# Side-chain edits in a minibinder against an OmpA-like domain

The target is a bacterial OmpA-like domain-containing protein, and the sequence used may represent just one domain.

Target sequence: MDHVLFDFDKTAIKPDGAKILDRLIAFLKENPDKKVDLEGHTDWVGTDQYNQGLSERRAASVKDYLTKRGVDAGRISTRGFGESKPMADNKTRDGRAKNRRVEVKVR

The site comprises a target strand running from Arg101 to Val106, a neighbouring helix bearing Asp16, Lys19, Ile20 and Phe27, and a largely basic region around Arg100. The 72-residue binder lays its first two helices against this surface, pairs its second strand with the target's strand, and ends in an acidic tail.

Starting binder: QEEEEEENALLRKLMFELRNEIRAIIAENGGSDEARRRYARSSATLTEDGTLIITLNLDDDDDEDEEEEESQ

Computed backbone of the complex, before any changes:
């Protein structure tokens, strides 16, 4: 299990990303009827199977962040899309960076 | 219909608060072109059907080196 450190590093939430999530958490606590769908995505580098797993782990990391801070797990769904739904051009470094993301859908 | 308008207003307020947070993060990191490039990839958008979509760029991309290219 300790052998997958690189995959966990690609799913780690940076402190600046945590600030964004903390604002969302405050909102969710003030609005208990709201739910979130967490959708993980990757760029096109790697196999479909690897990227599917990575995207799922990214969504799970965000869910874990929220639940540890008091958001009920029943309000949170997760799904990984691998590389199948790019938002930017995978041919450029900046486009690939944009594709490496989690989309949070508040409803 | 009144509930939908109240929900859209609530989500729109969150959208702007998140956008302000992203700008503050860029400023806290010195406001450099590199900080803008890194953190401007996060966004918040309210769709026409009333879904707030927050895009979180969680990857650490510190190995980019765009300023050292000599192209003349």
């Amino acid at each position: 299990m300790d052998h997958v450190l690189f995959d966990f590093d690609k799913t780690a939430i940076k402190p600046d990303g945590a600030k964004i999530l903390d604002r969302l958490i405050a909102f969710l606590k003030e609005n208990p009827d709201k739910k979130v769908d967490l959708e993980g995505h990757t760029d096109w580098v790697g196999t479909d199977q690897y990227n599917q797993g990575l995207s799922e782990r990214r969504a799970a990391s965000v869910k874990d962040y929220l639940t540890k801070r008091g958001v009920d797990a029943g309000r949170i769904s997760t799904r990984g899309f691998g590389e199948s739904k790019p938002m930017a051009d995978n041919k450029t470094r900046d486009g690939r960076a944009k594709n490496r993301r989690v989309e949070v859908k508040v409803r | 219909q009144e509930e939908e308008e109240e929900e859209n207003a609530l989500l729109r307020k969150l959208m702007f608060e998140l956008r302000n947070e992203i700008r503050a993060i860029i400023a806290e990191n010195g406001g450099s072109d590199e900080a803008r490039r890194r953190y401007a990839r996060s966004s918040a958008t309210l769709t026409e059907d009333g879904t707030l979509i927050i895009t979180l760029n969680l990857d650490d991309d510190d190995d980019e080196d765009e300023e050292e290219e000599e192209s003349q």

All structures and changes in binding here are computed from modelled interfaces, not measured. Each round is compared with the parent sequence, the best design up to that point. Edited residues always belong to the binder.

## The helices and the paired strand

Round 1, Ile25Ala + Arg38Gln + Ile53Val, scores level with the parent sequence and is not retained. Ala25 gives up the isoleucine's packing against target Asp16, Lys19 and Ile20, while Gln38, like the arginine, only skims the surface. Val53 keeps target Lys105 but loses Glu103. These contacts appear dispensable here.

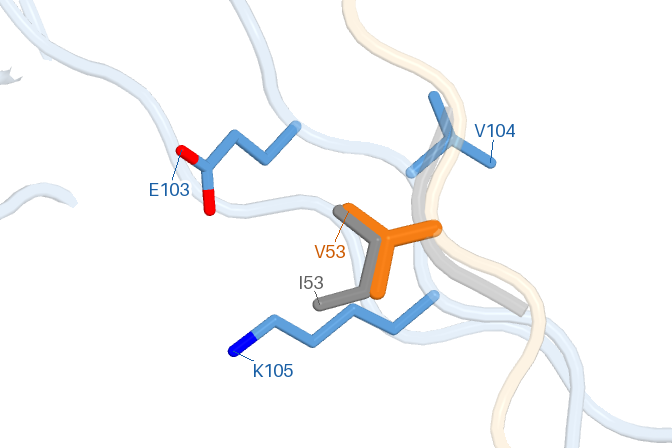
Ile53Val beside target Glu103, Val104 and Lys105, with the old side chain gray, the new one orange and target residues blue. Throughout, dashed lines are the polar contacts of just the one model drawn; the text counts only contacts that most of the models share.

With Leu10Trp + Arg41Lys in round 2, predicted affinity is lower. Leu10 packs against target Phe27, which the bulkier tryptophan merely grazes. Lys41 still lies against target Ala97 and Lys98 but lacks the salt bridge to Asp94, perhaps because lysine has less reach than arginine. Either loss could be responsible, and both edits are dropped.

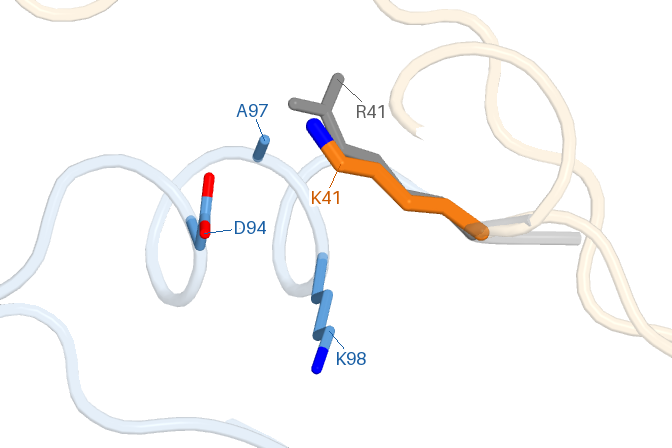
Arg41Lys with target Asp94, Ala97 and Lys98.

Round 3 introduces Leu56Ile + Asn57Ser and leaves predicted affinity about the same. Ile56 preserves the backbone pairing with target Val102 but loses Val104, and Ser57 lacks the hydrogen bond to the target's Ala97 backbone. Binder Leu58 gains a backbone bond to target Arg100, which may compensate. The parent sequence stands.

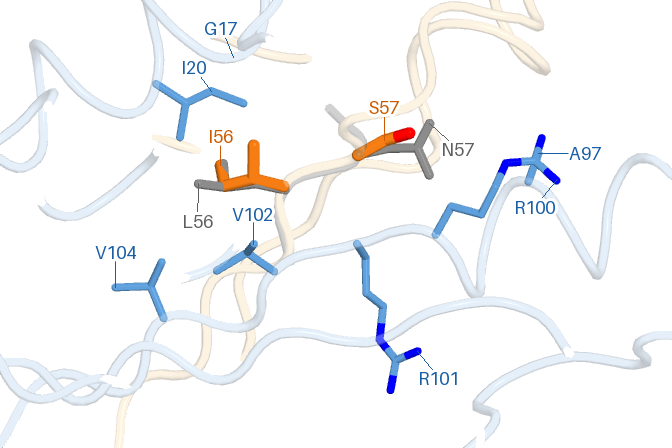
Leu56Ile and Asn57Ser near target Ile20, Ala97, Arg100, Val102 and Val104.

Tyr39Arg + Ser42Tyr + Leu52Trp, in round 4, scores below the parent sequence and is discarded. Originally Tyr39 rests on target Asp16, Ser42 brushes Ile20, and Leu52 both packs and pairs with Val106. The variant has no reliably modelled arrangement, so crowding by the larger side chains is only a conjecture.

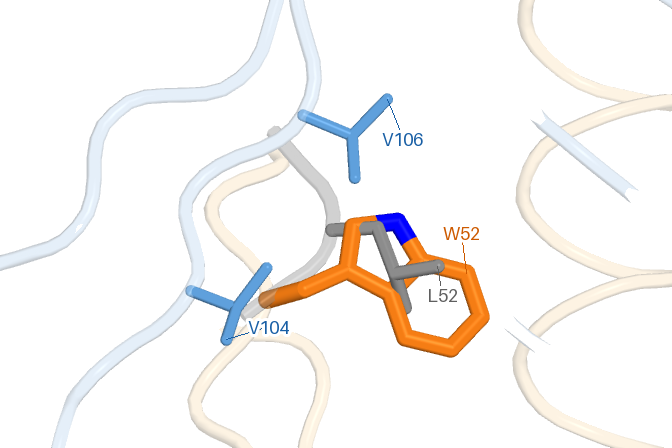
Leu52Trp with target Val104 and Val106.

In round 5, Ile53Val + Ile54Phe makes no appreciable difference to predicted affinity and is set aside. Val53 again loses target Glu103. Phe54 trades target Leu24 for Ile20 while keeping its packing and backbone bond with Val104, suggesting that this hydrophobic site accepts more than one shape.

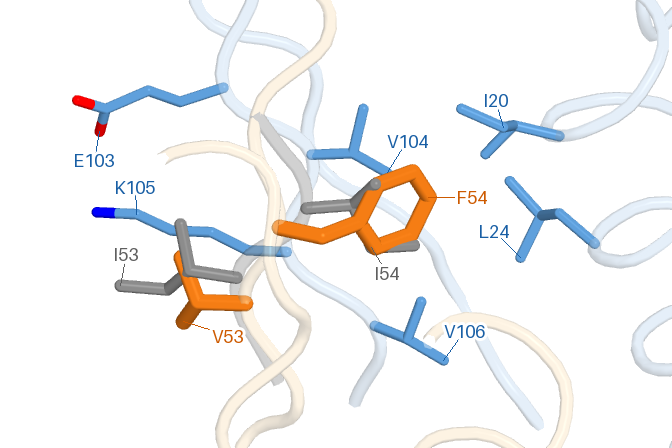
Ile54Phe and Ile53Val among target Ile20, Leu24, Glu103, Val104 and Lys105.

Round 6, Glu6Arg + Leu56Ile + Asp59Pro, also scores on a par with the parent sequence, which stays in place. Position 6 has no persistent target contact in either form. Ile56 retains target Leu21 and the Val102 pairing but loses Ile20 and Val104. Pro59 exchanges salt bridges to target Arg58 and Arg100 for packing on Ala12 and Lys14, possibly an even trade.

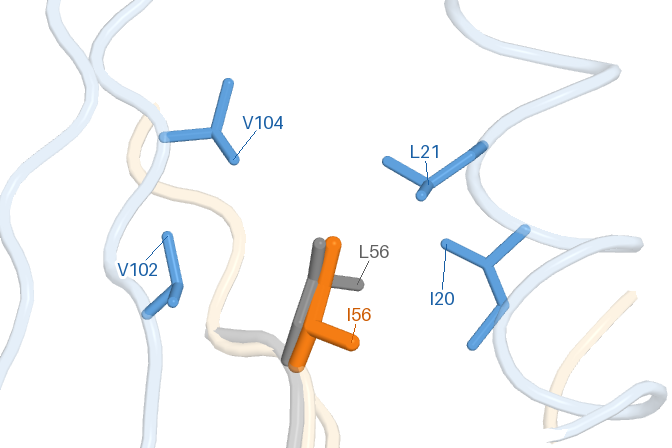
Leu56Ile with target Ile20, Leu21, Val102 and Val104.

Predicted affinity is higher for Ala40Ser + Ser42Met in round 7, and this becomes the parent sequence. Position 40 stays clear of the target, and Met42 only lightly meets target Gly17 and Ile20, much as serine met Ile20. Nearby packing shifts, with binder Glu21 replacing Ile22 against target Ile20, but the contacts offer no clear explanation for the gain.

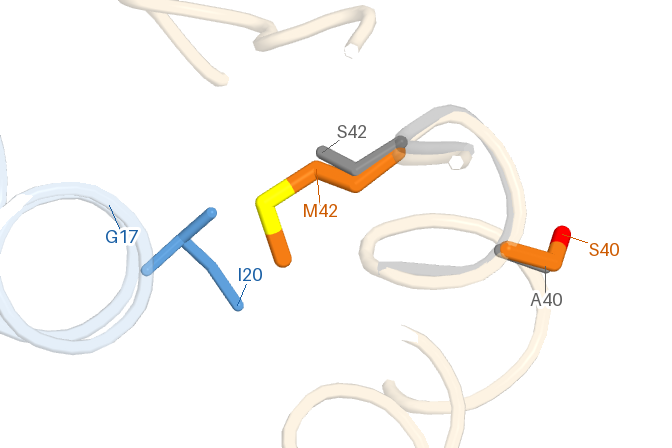
Ser42Met and Ala40Ser, shown with target Gly17 and Ile20.

## The strand, its following loop and flanking contacts

Round 8 combines Thr55Val + Leu58Phe + Asp62Glu and scores above the parent sequence, so all are carried forward. Val55 packs on target Arg101 as threonine did. Phe58 keeps the leucine's contacts with target Ile13, Arg58 and Val102, extends to Thr11, Ala12 and Arg101, and makes a backbone bond with Arg100. The longer Glu62 forms salt bridges with target Arg96 and Arg100, though it also approaches Asp43. Fuller packing and charge pairing are both plausible contributors.

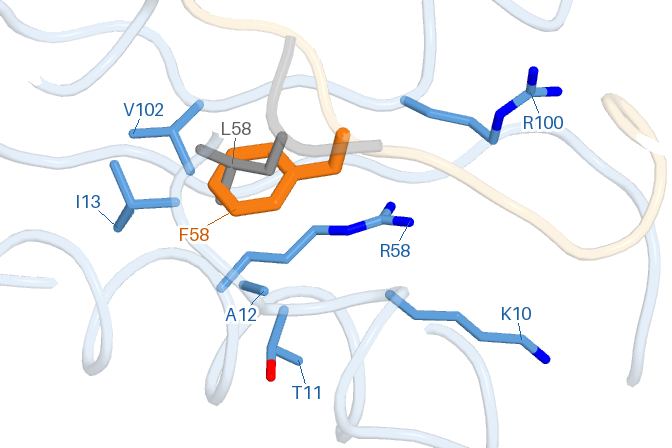
Leu58Phe among target Thr11, Ala12, Ile13, Arg58, Arg100 and Val102.

Ile54Leu + Asp60Gly + Glu68Arg leaves predicted affinity essentially unchanged in round 9 and is not adopted. Leu54, like the earlier phenylalanine, holds target Val104 and swaps Leu24 for Ile20. Position 60 remains marginal to target Arg100. Arg68 gains a salt bridge to target Asp43 and packing on Val45, perhaps offset by proximity to the target's positive Arg58.

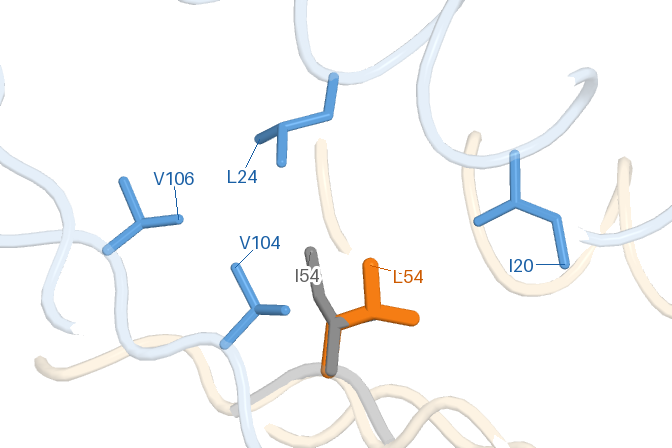
Ile54Leu with target Ile20, Leu24, Val104 and Val106.

In round 10, Glu17Asp + Ile25Arg + Asp60Asn gives higher predicted affinity and yields the next parent sequence. Asp17 loses a salt bridge to target Arg23, and Arg25 packs against target Lys19 despite their shared charge, so neither looks an obvious improvement. Asn60, however, now packs on target Lys14. Elsewhere, binder Arg38 pairs with target Asp16 and Phe58 reaches target Val62, additions that may outweigh the costs.

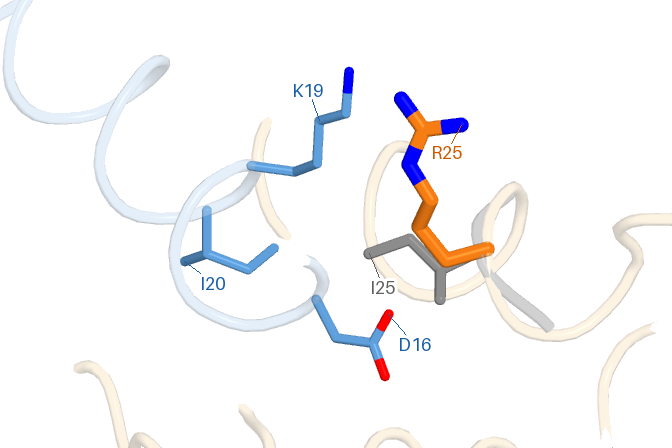
Ile25Arg beside target Asp16, Lys19 and Ile20.

Round 11, Leu14Ala + Ile54Gln, scores far below the parent sequence and is rejected. Leu14 had packed on target Phe27, and Ile54 on Leu24 and Val104. No dependable complex is predicted for the variant. Shrinking one hydrophobic side chain and making another polar probably undermines this nonpolar patch, although the two effects cannot be separated.

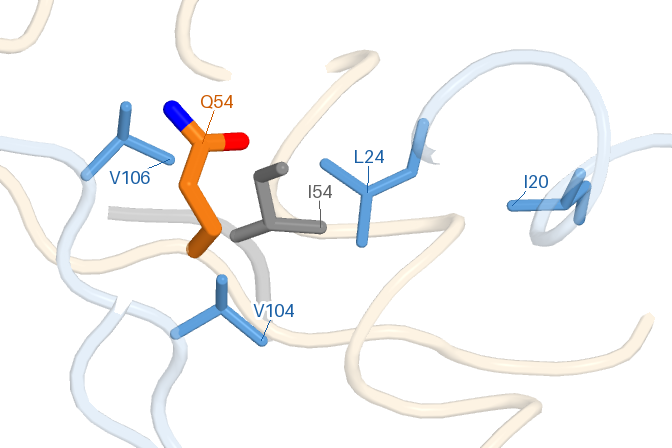
Ile54Gln with target Ile20, Leu24, Val104 and Val106.

For Tyr39Arg + Leu52Trp + Asp61Lys in round 12, predicted affinity is much lower, and the parent sequence is kept. Again the binder cannot be placed with confidence. Tyr39 had packed on target Asp16 and bonded to its backbone, Leu52 had paired with Val106, and Asp61 had no stable partner. Since round 4 shares the first two edits, suspicion falls on one or both of them.

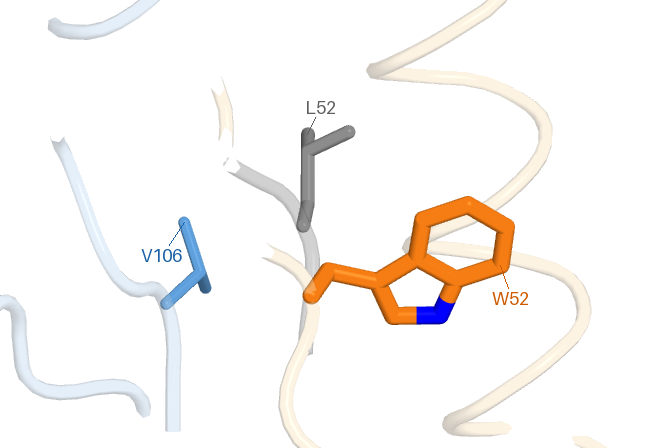
Leu52Trp next to target Val106.

Val55Thr + Asn60Gly scores below the parent sequence in round 13 and goes no further. Thr55 still contacts target Arg101, but valine may better suit the nonpolar stem of that side chain. Gly60 loses the packing on target Lys14. The Arg38 salt bridge and the contact of Phe58 with target Val62 also disappear. Glycine accompanied no penalty in round 9, when the aspartate it replaced had little contact to lose.

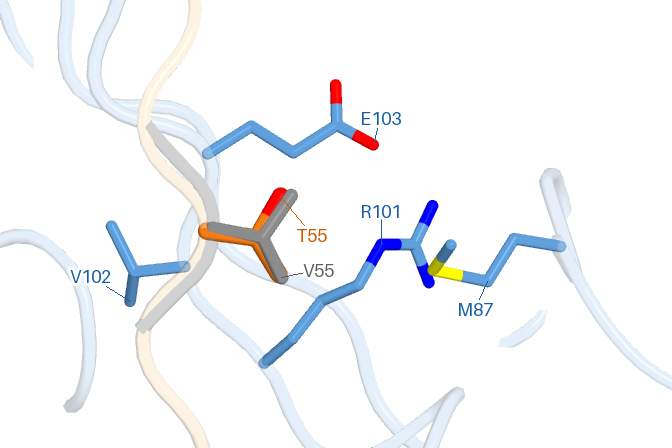
Val55Thr near target Met87, Arg101, Val102 and Glu103.

## The acidic tail, the loop and the first helix

Round 14 tests Asn57Asp + Asp63Pro + Glu67Asp, and predicted affinity is lower. Asp57 finds a salt bridge with target Lys14 but forfeits the hydrogen bonds to the Ala97 and Arg100 backbone, consistent with replacing an amide donor by a carboxylate. Pro63 and Asp67 lose salt bridges to target Arg100 and Arg96, respectively. None of these edits is retained.

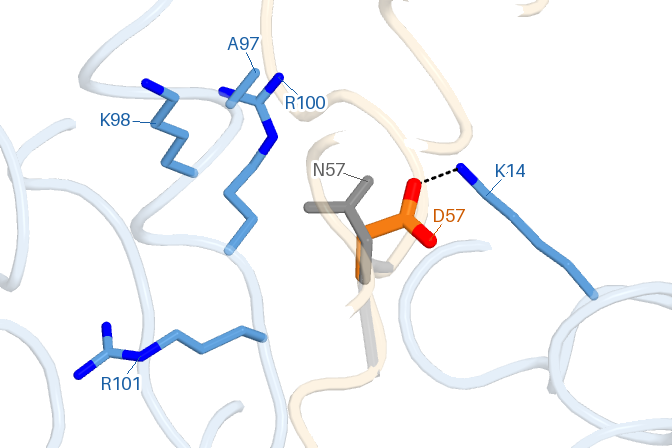
Asn57Asp with target Lys14, Ala97, Lys98, Arg100 and Arg101.

Asp59Gln + Asn60Ala + Asp63Thr, in round 15, likewise scores below the parent sequence and is dropped. Both aspartates had formed salt bridges with target Arg100, and Asn60 had packed on Lys14. None of the replacements maintains a target contact. Removing acid beside a basic surface is a plausible cause, though round 6 shows that Asp59 can be replaced in some settings.

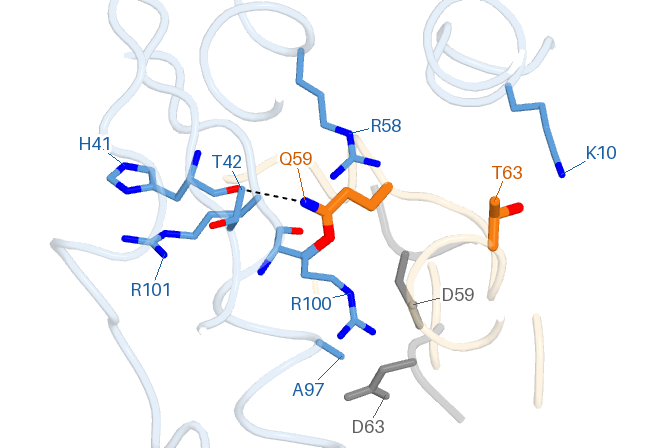
Asp59Gln and Asp63Thr near target Lys10, Arg58, Ala97 and Arg100.

With Glu7Thr + Arg25Asn, round 16 scores above the parent sequence and replaces it. Thr7 gives up a salt bridge to target Lys34 but also ends a close approach to the negative Asp33. Asn25 turns a like-charge contact with target Lys19 into a hydrogen bond, and binder Asn60 gains a bond to the target's Asp9 backbone. Relief of repulsion at either edited position may explain the result.

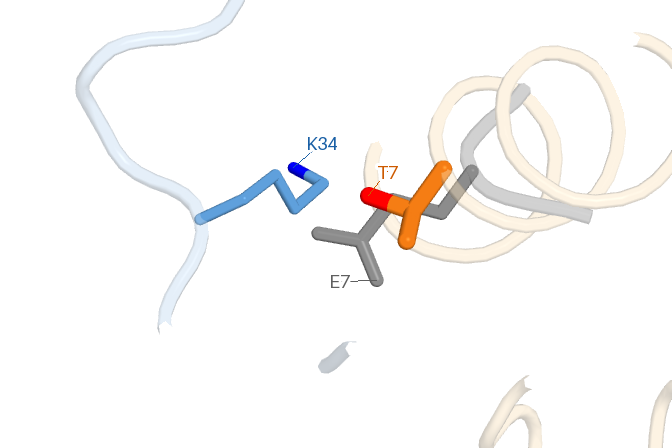
Glu7Thr beside target Lys34.

In round 17, Phe58Tyr + Asp61Glu + Glu66Arg has lower predicted affinity and is not kept. Tyr58 loses target Ile13 and Val62, suggesting that its hydroxyl fits this nonpolar pocket poorly. Position 61 contributes little in either form. Arg66 replaces a salt bridge to target Lys10 with positive charge near Lys10 and Arg100, an equally credible cause.

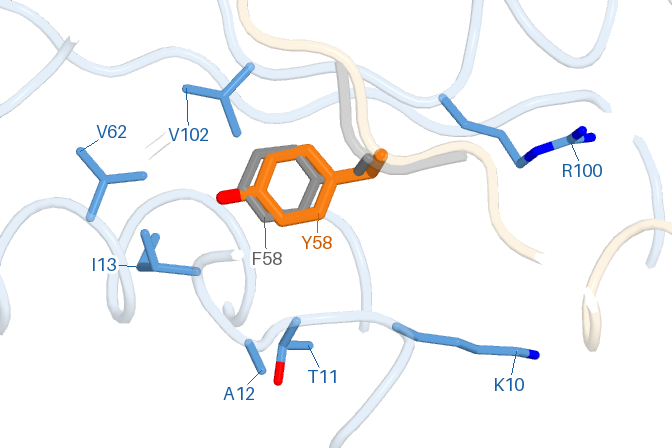
Phe58Tyr among target Thr11, Ile13, Val62, Arg100 and Val102.

## The complete interface

The best design comes from round 16 and carries Glu7Thr + Glu17Asp + Ile25Asn + Ala40Ser + Ser42Met + Thr55Val + Leu58Phe + Asp60Asn + Asp62Glu relative to the start. It scores far above the starting binder, with a confidently predicted interface.

Final binder: QEEEEETNALLRKLMFDLRNEIRANIAENGGSDEARRRYSRMSATLTEDGTLIIVLNFDNDEDEDEEEEESQ

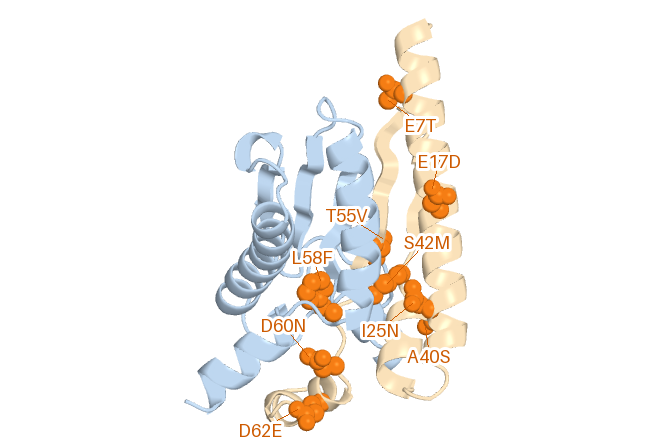
The final complex, with the target pale blue, the binder pale orange and side chains that differ from the start as orange spheres.

The predictions favor a hydrophobic binder strand whose positions 52, 54 and 56 pair with target Val106, Val104 and Val102. Position 54 accepts isoleucine, leucine or phenylalanine, and position 56 leucine or isoleucine. The favored design also has valine at 55 against target Arg101, phenylalanine at 58 against Ile13 and Val62, and leucines at 10, 11 and 14 covering Phe27.

Around this core, the predictions favor polar residues matched to their neighbours: Asn25 for target Lys19, Tyr39 for Asp16, Arg41 for Asp94, Asn57 for the Ala97 and Arg100 backbone, and Asn60 for Asp9 and Lys14. Acidic side chains at binder positions 59, 63, 64 and 66 complement target Arg100, Arg96 and Lys10.

Because edits were made in groups, these preferences remain inferences. The predictions argue against shrinking Leu14 while making position 54 polar, combining Arg39 with Trp52, adding a hydroxyl at 58, and neutralizing or reversing the tail charges that face the target's basic residues.